# Side-chain substitutions at a minibinder interface with thioredoxin

The target was a thioredoxin from Planctomycetota.

Target sequence: MLLEQYNFKREVLEAPGPVLVDFWAAWCGPCRAMNPVLHDLARDFTVCKVNTETNPSLAAKFDVSAIPLLLIFRNGQVVRRYEGITPEATLRADLTALAAS

Starting minibinder sequence: GSEEAERAYELMEEAYDFLRDKLGKRAVRHLVEVWEKLRGKYGLDKHEPKYNYLFLMRMVKLYKKSPGAFASLRDISAAVERVAYELAAQ

Co-folded model of the target and the binder:
């Protein structure tokens, strides 16, 4: 799901389970490597995307300095931070554990 | 000031919540995706948060007046396109 400042609270902070958030930009070649991983995970988990070029305030709030950056939120809190390209298996294991807890 | 900006974002969040509650997650995801694309096409993304605010207010107003305008994903696309075109024409 595309995130903006106006829907972030409802779709991430108030979500009933874990949310994976991908911070990306069009100029970021490595960010595109995450797209197939995110598509696969979206079948089973809540996966959202933030365009850092159109959402600089949201990116600044979470200290986004290099991309791709992936965050997992649970109960309105950041519980995992992954800098750079991250394997699907790593993300899936963490999302599965957080959904069970 | 910063209080006025905070209030504007609160109103935008309330408008999003209203649409999210009335339409459900799938329909509102489509609404947001179409708006993001058209906002870029018309250059409305260079005046943030103004056009997100105006868009959300007009979509809530449209829903309250004519909820049938949101009956399908095709109807939602047409409603978003109409509002985006009107905002771009100002």
């Amino acid at each position: 799901m595309l995130l903006e400042q106006y829907n972030f609270k409802r779709e991430v902070l108030e979500a009933p389970g874990p949310v994976l958030v991908d911070f990306w930009a069009a100029w970021c070649g490595p960010c595109r490597a995450m797209n197939p991983v995110l598509h696969d995970l979206a079948r089973d988990f809540t996966v959202c995307k933030v365009n850092t070029e159109t959402n600089p305030s949201l990116a600044a709030k979470f200290d986004v300095s290099a991309i791709p950056l992936l965050l997992i939120f649970r109960n309105g809190q950041v519980v995992r931070r992954y800098e750079g390209i991250t394997p699907e298996a790593t993300l899936r294991a963490d999302l599965t554990a957080l959904a069970a807890s | 000031g910063s209080e006025e900006a905070e209030r504007a974002y609160e109103l935008m969040e309330e408008a999003y919540d209203f649409l999210r509650d009335k339409l459900g997650k799938r329909a509102v995801r489509h609404l947001v995706e179409v708006w993001e694309k058209l906002r870029g096409k018309y250059g409305l993304d260079k005046h943030e948060p103004k056009y997100n605010y105006l868009f959300l207010m007009r979509m809530v107003k449209l829903y309250k007046k004519s909820p049938g305008a949101f009956a399908s994903l095709r109807d939602i696309s047409a409603a978003v396109e109409r509002v985006a075109y009107e905002l771009a024409a100002q």

All structures were computed, and every effect on binding was judged from a prediction of the interface rather than measured.

## Helices 1 and 2 and the target's N-terminal segment

The first variant carried R29->S in helix 2 of the binder, where the arginine had rested against the target's M1. It came out ahead of the starting design in the prediction and became the best design so far. The serine made only glancing contact with M1, which suggested that a long, charged side chain cost more here than its packing returned.

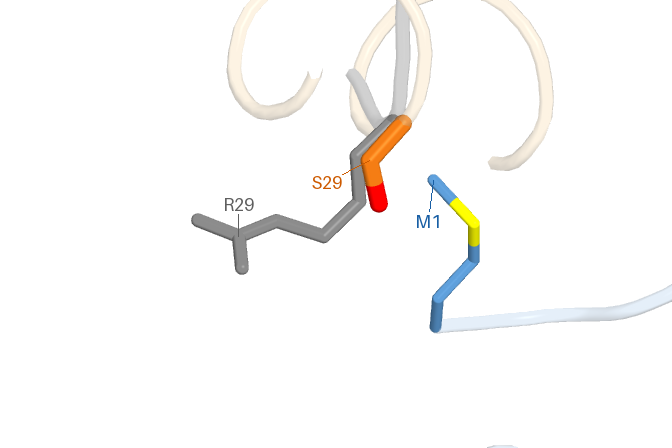
R29->S beside the target's M1, with the old side chain in gray, the new one in orange and the target residue in blue. Dashes in these pictures mark polar contacts in a single prediction; a bond that most other predictions lack is treated as absent in the text.

The next variant combined R20->L in helix 1 with the reversal S29->R. Binder R20 had lain against the target's R10 and E11, forming a salt bridge with the glutamate despite the like charge of R10, while S29 had grazed target M1. The modelled interface deteriorated sharply, and no reliable binding pose emerged. Leucine cannot form the salt bridge, but its effect could not be separated from the return of the less favored R29.

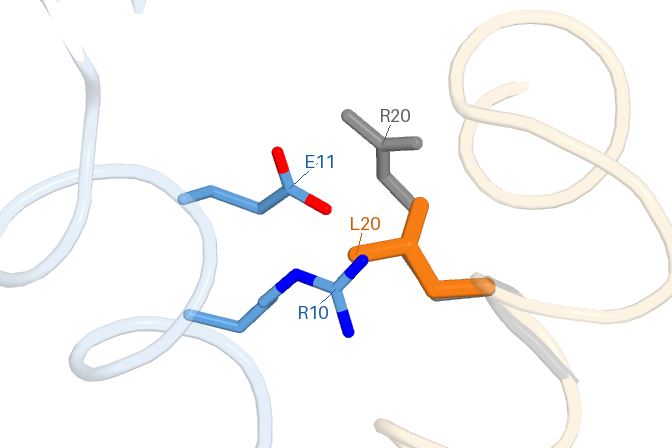
R20->L near the target's R10 and E11, with the variant superposed on the earlier design's pose.

Also in helix 1, E13->Y replaced a glutamate that had packed against the target's Y6 and K9. This variant fell far behind the best design so far in the prediction. The tyrosine kept the contact with Y6 but lost that with K9. A flexible acid may have suited the neighborhood of the lysine better than a bulky ring, although no salt bridge had been modelled between them.

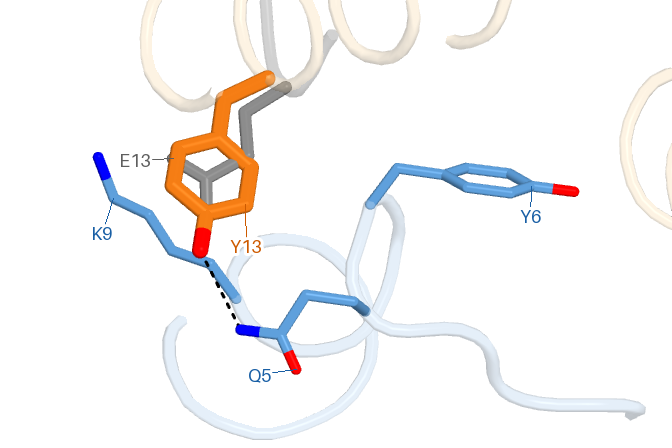
E13->Y with the target's Q5, Y6 and K9.

S29->R was then paired with H47->L. The serine had only brushed the target's M1, and the histidine, in a binder loop, had made no consistent contact with the target. The prediction placed the pair far behind. R29 again packed against M1, while L47 found no steady partner. The direction agreed with the earlier preference for serine, but the contacts did not explain the size of the loss.

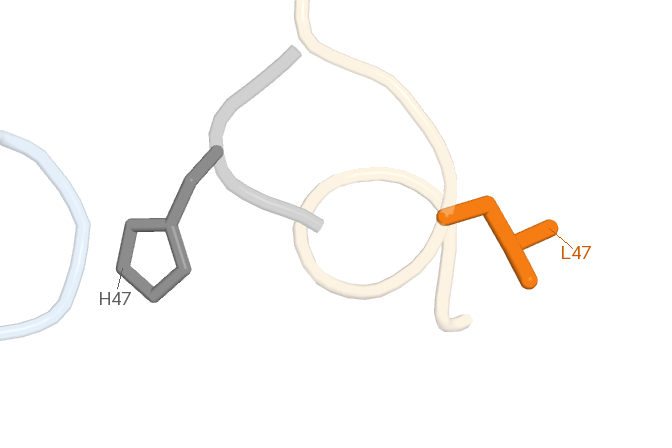
H47->L, with the old binder superposed on the new pose and no target residue near enough to be drawn.

## Helices 2 and 3 around the target's L2, E4 and Y6

In helix 2, E36->L exchanged a glutamate that had leaned on the target's L2 for a hydrophobic side chain. The modelled interface improved, and L36 was carried forward with S29. The leucine packed against both L2 and E4 of the target, and binder N52 gained a hydrogen bond to E4. Leucine was plausibly a better partner for the nonpolar L2, and removing a negative charge may also have let E4 settle against the binder.

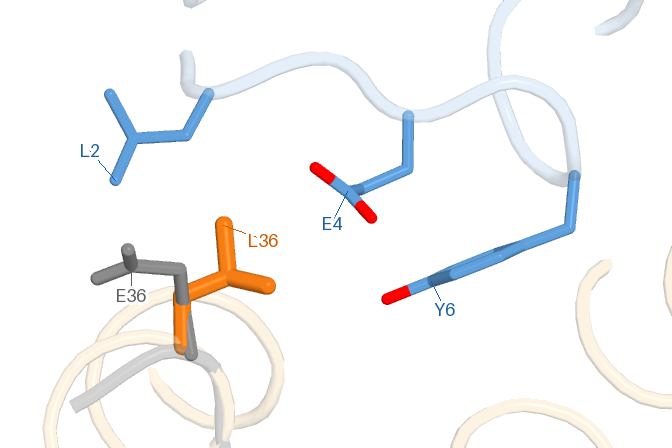
E36->L among the target's L2, E4 and Y6.

One turn further along the helix, R39->K altered a residue that had formed a salt bridge with the target's E4. The variant came out behind the best design so far in the prediction. Because lysine also made the salt bridge, the contacts alone did not account for the difference. Arginine's broad guanidinium group may have engaged the carboxylate with better geometry than lysine's single amino group.

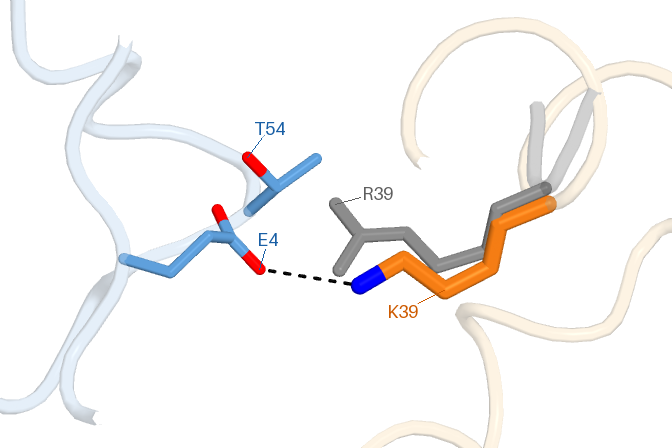
R39->K with the target's E4 and T54.

N52->L, in helix 3, replaced the asparagine that had hydrogen-bonded to the target's E4 and packed against its Y6. A large deterioration of the modelled interface followed. Leucine still met Y6, but the hydrogen bond was gone, as was the salt bridge from binder R39 to E4. Since the two side chains are similar in size, the likely cause was the loss of polar partners for the target's carboxylate.

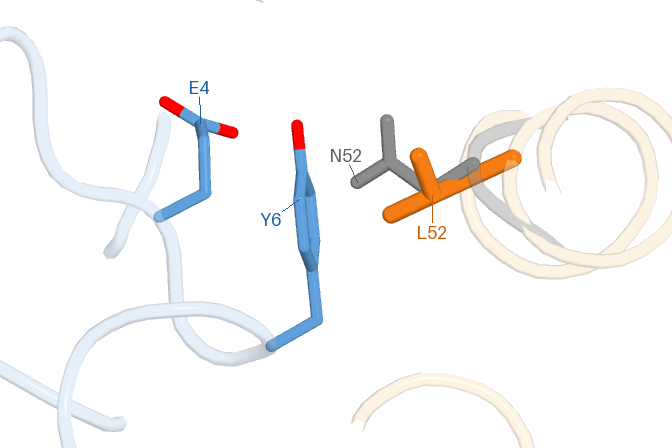
N52->L beside the target's E4 and Y6.

The same asparagine, with its contacts to target E4 and Y6, was next changed by N52->M. In the prediction this variant came out behind, though by less than the leucine variant. Methionine likewise packed against Y6 without a hydrogen bond to E4, but the salt bridge from binder R39 survived. Both results pointed to the value of the amide, and the flexible, unbranched methionine may have disturbed its neighbors less.

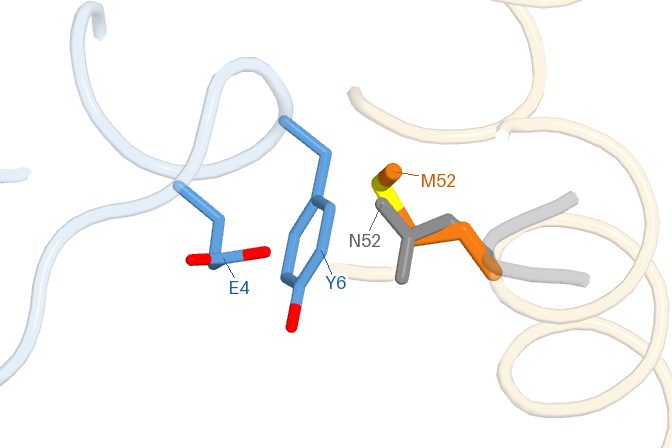
N52->M beside the target's E4 and Y6.

Back in helix 2, E33->L changed another glutamate that had packed against the target's L2. The modelled interface deteriorated greatly, and the binder could not be placed with confidence, leaving no new contacts to explain the result. The same exchange had helped at binder position 36, so contact with a hydrophobic target residue was evidently not reason enough to favor leucine.

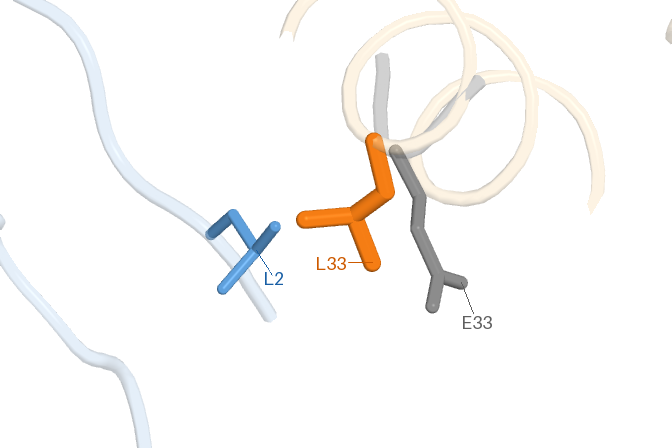
E33->L near the target's L2, with the variant superposed on the earlier design's pose.

## Helix 1 and the surface from the target's E4 to E11

Y16->K in helix 1 was combined with E48->H in helix 3. Binder Y16 had packed against the target's Y6, N7, R10 and E11 and hydrogen-bonded to E11, whereas E48 had sat near the like charge of target E4. The variant came out far behind in the prediction and had no dependable pose. Loss of the tyrosine's broad packing was a plausible cause, although this variant could not distinguish between the two substitutions.

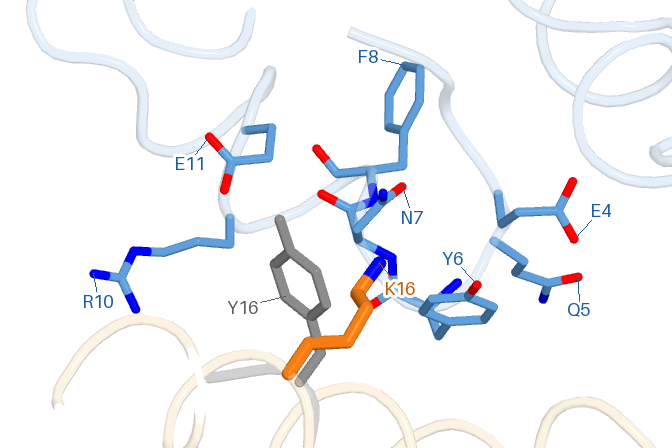
Y16->K near the target's Y6, N7, R10 and E11, with the variant superposed on the earlier design's pose.

Y9->S and Y16->L together replaced two tyrosines of helix 1, the first of which had touched the target's Q5 and the second its Y6, N7, R10 and E11. Here the modelled interface deteriorated severely, and the binder's placement became uncertain. Leucine offers hydrophobic surface but neither a flat ring nor a hydroxyl for E11, which may have mattered, though a contribution from S9 could not be excluded.

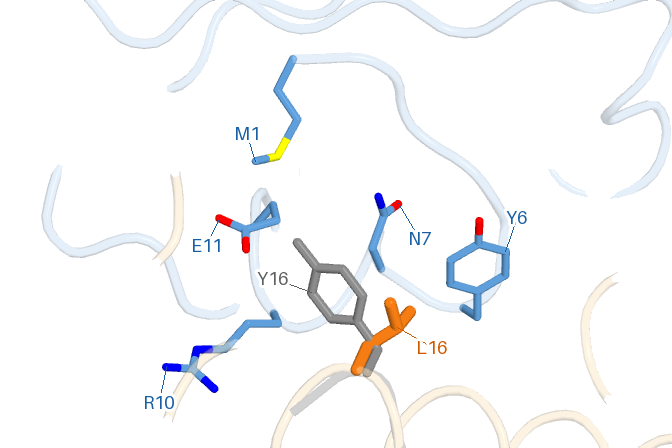
Y16->L near the target's Y6, N7, R10 and E11, with the variant superposed on the earlier design's pose.

## Contacts around the target's M1, L2 and Q5

S29->A removed the hydroxyl from the helix 2 serine that had scarcely reached the target's M1. The prediction put it about level with the best design so far, and serine was retained. Alanine packed against M1 to no evident benefit. Taken with the arginine variants, this suggested that small size mattered more at this position than contact with the methionine.

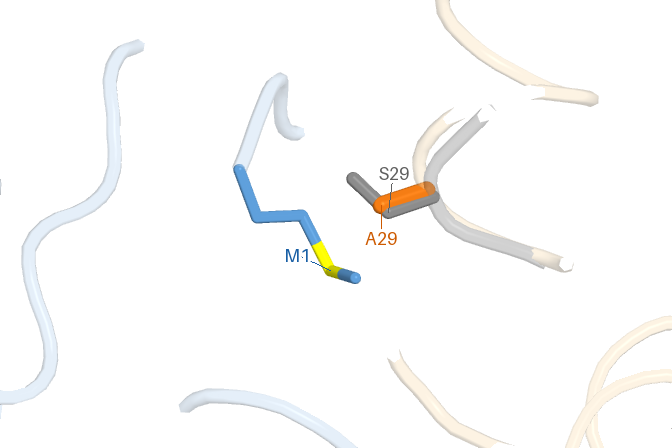
S29->A beside the target's M1.

With Y9->N, a small amide took the place of the helix 1 ring that had rested on the target's Q5. The modelled interface neither improved nor deteriorated appreciably, and the substitution was not kept. Asparagine hardly reached Q5, implying that the tyrosine's packing there had contributed little.

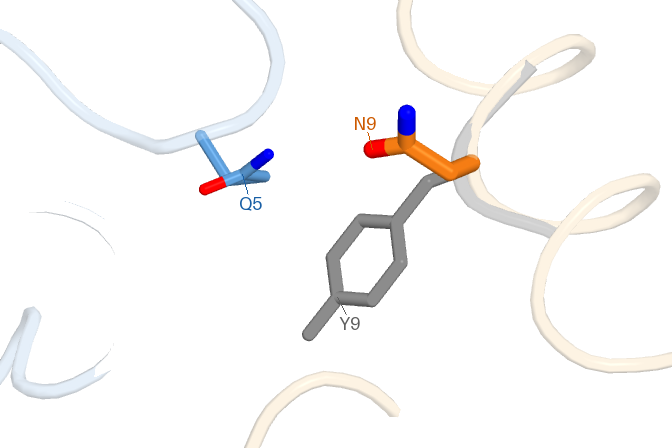
Y9->N beside the target's Q5.

K25->Y changed a helix 2 lysine that had lain against the target's M1. This variant came out roughly even in the prediction, so lysine stayed. The tyrosine packed against both M1 and E11 of the target, and binder S29 now packed against M1 too. Additional contact in this region apparently did little for predicted binding.

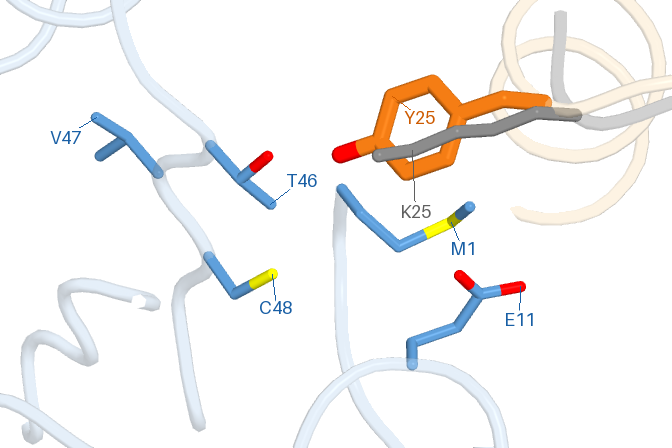
K25->Y with the target's M1, E11, T46, V47 and C48.

In the same helix, V32->T put a hydroxyl on a side chain that had lightly touched the target's L2, Y6 and N7. The standing of the modelled interface was essentially unchanged, and valine was retained. Threonine made the same faint contacts, while binder D45 gained packing against target T54. The similar branched shapes of valine and threonine probably made the exchange easy to accommodate.

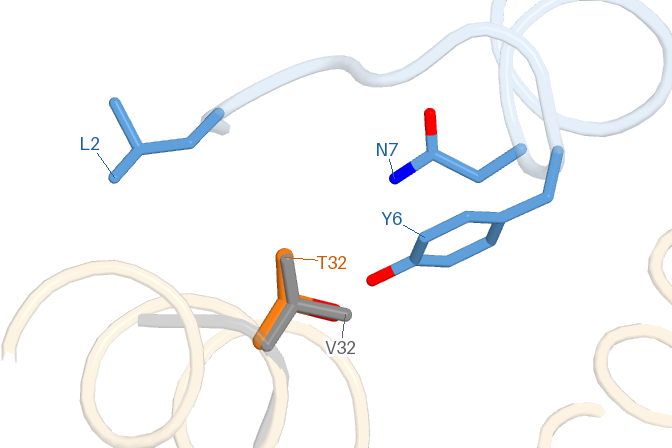
V32->T with the target's L2, Y6 and N7.

## Helices 1 and 3 across the binding face

Y16->N altered only the helix 1 tyrosine that had spanned the target's Y6, N7, R10 and E11 and hydrogen-bonded to E11. The variant dropped far behind in the prediction, with no trustworthy pose. Because nothing else had changed, the loss could be assigned to position 16. Asparagine, leucine and lysine all lack an aromatic ring bearing a hydroxyl, so a need for that combination of surface and reach fitted all three variants, though ring and hydroxyl were not tested separately.

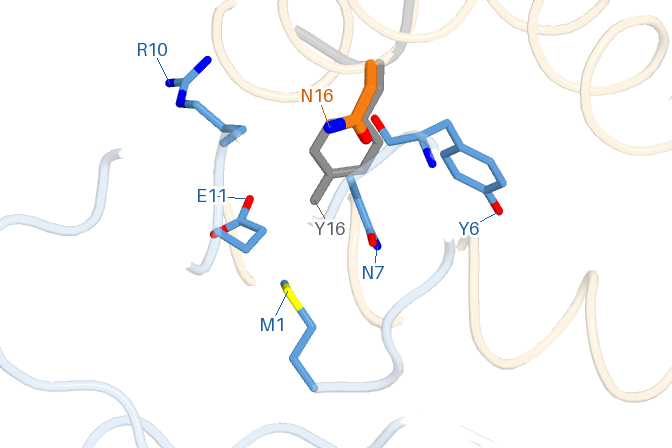
Y16->N near the target's Y6, N7, R10 and E11, with the variant superposed on the earlier design's pose.

Y9->F was introduced together with A88->V. The tyrosine had packed against the target's Q5, while the alanine, in helix 5, had no regular contact with the target. The pair was about on a par with the best design so far in the prediction, and neither was carried forward. Phenylalanine preserved the contact with Q5 and V88 stayed out of the interface, consistent with a tolerant position 9 that did not need a hydroxyl.

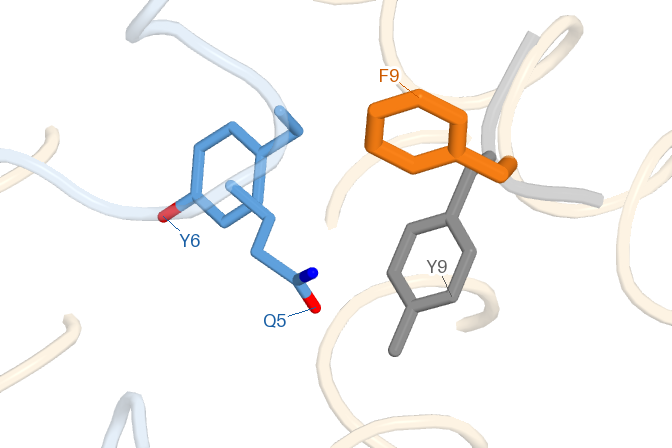
Y9->F with the target's Q5 and Y6.

Another variant joined Y9->L, at the helix 1 contact with the target's Q5, to E48->V, at the helix 3 glutamate that had lain close to the target's E4. It came out ahead in the prediction, and both substitutions were kept. L9 still packed against Q5, while V48 and the binder's loop residue D45 both packed against target T54. Relief of repulsion from E4, together with the new packing, offered a reasonable explanation given the tolerance of position 9, but neither substitution was tested alone.

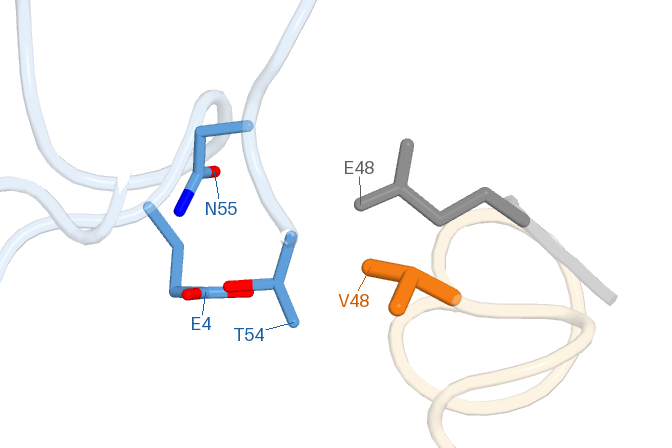
E48->V with the target's E4, T54 and N55.

## The interface as a whole

The best design overall carried Y9->L, R29->S, E36->L and E48->V. It came out far ahead of the starting design in the prediction, and its interface was modelled with confidence.

Final sequence: GSEEAERALELMEEAYDFLRDKLGKRAVSHLVEVWLKLRGKYGLDKHVPKYNYLFLMRMVKLYKKSPGAFASLRDISAAVERVAYELAAQ

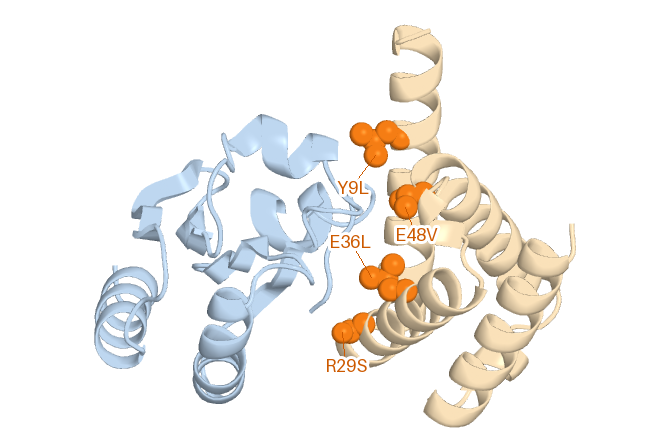
The whole final complex, with the target in pale blue, the binder in pale orange and the side chains that differ from the start as orange spheres.

The predictions favored a binder that engaged two neighboring patches near the target's N-terminus. At the first, a tyrosine at binder position 16 covered target Y6, N7, R10 and E11. Charged binder residues surrounded it: E13 against target Y6 and K9, R20 paired with target E11, and D17 and D21, which were never varied, paired with target R10.

At the second patch, around the target's E4, the predictions favored arginine at binder position 39 for the salt bridge and asparagine at 52 for the hydrogen bond. Nearby they favored nonpolar side chains over acids, with leucine at 36 against target L2 and E4 and, less certainly, valine at 48 against target T54. Binder position 29 did best with a small residue, whereas positions 9, 25 and 32 tolerated some change.

On this computed evidence, the things to avoid were replacing binder Y16, exchanging N52 for a hydrophobic residue, and placing tyrosine at 13, arginine at 29, leucine at 33, lysine at 39 or a negative charge beside the target's E4.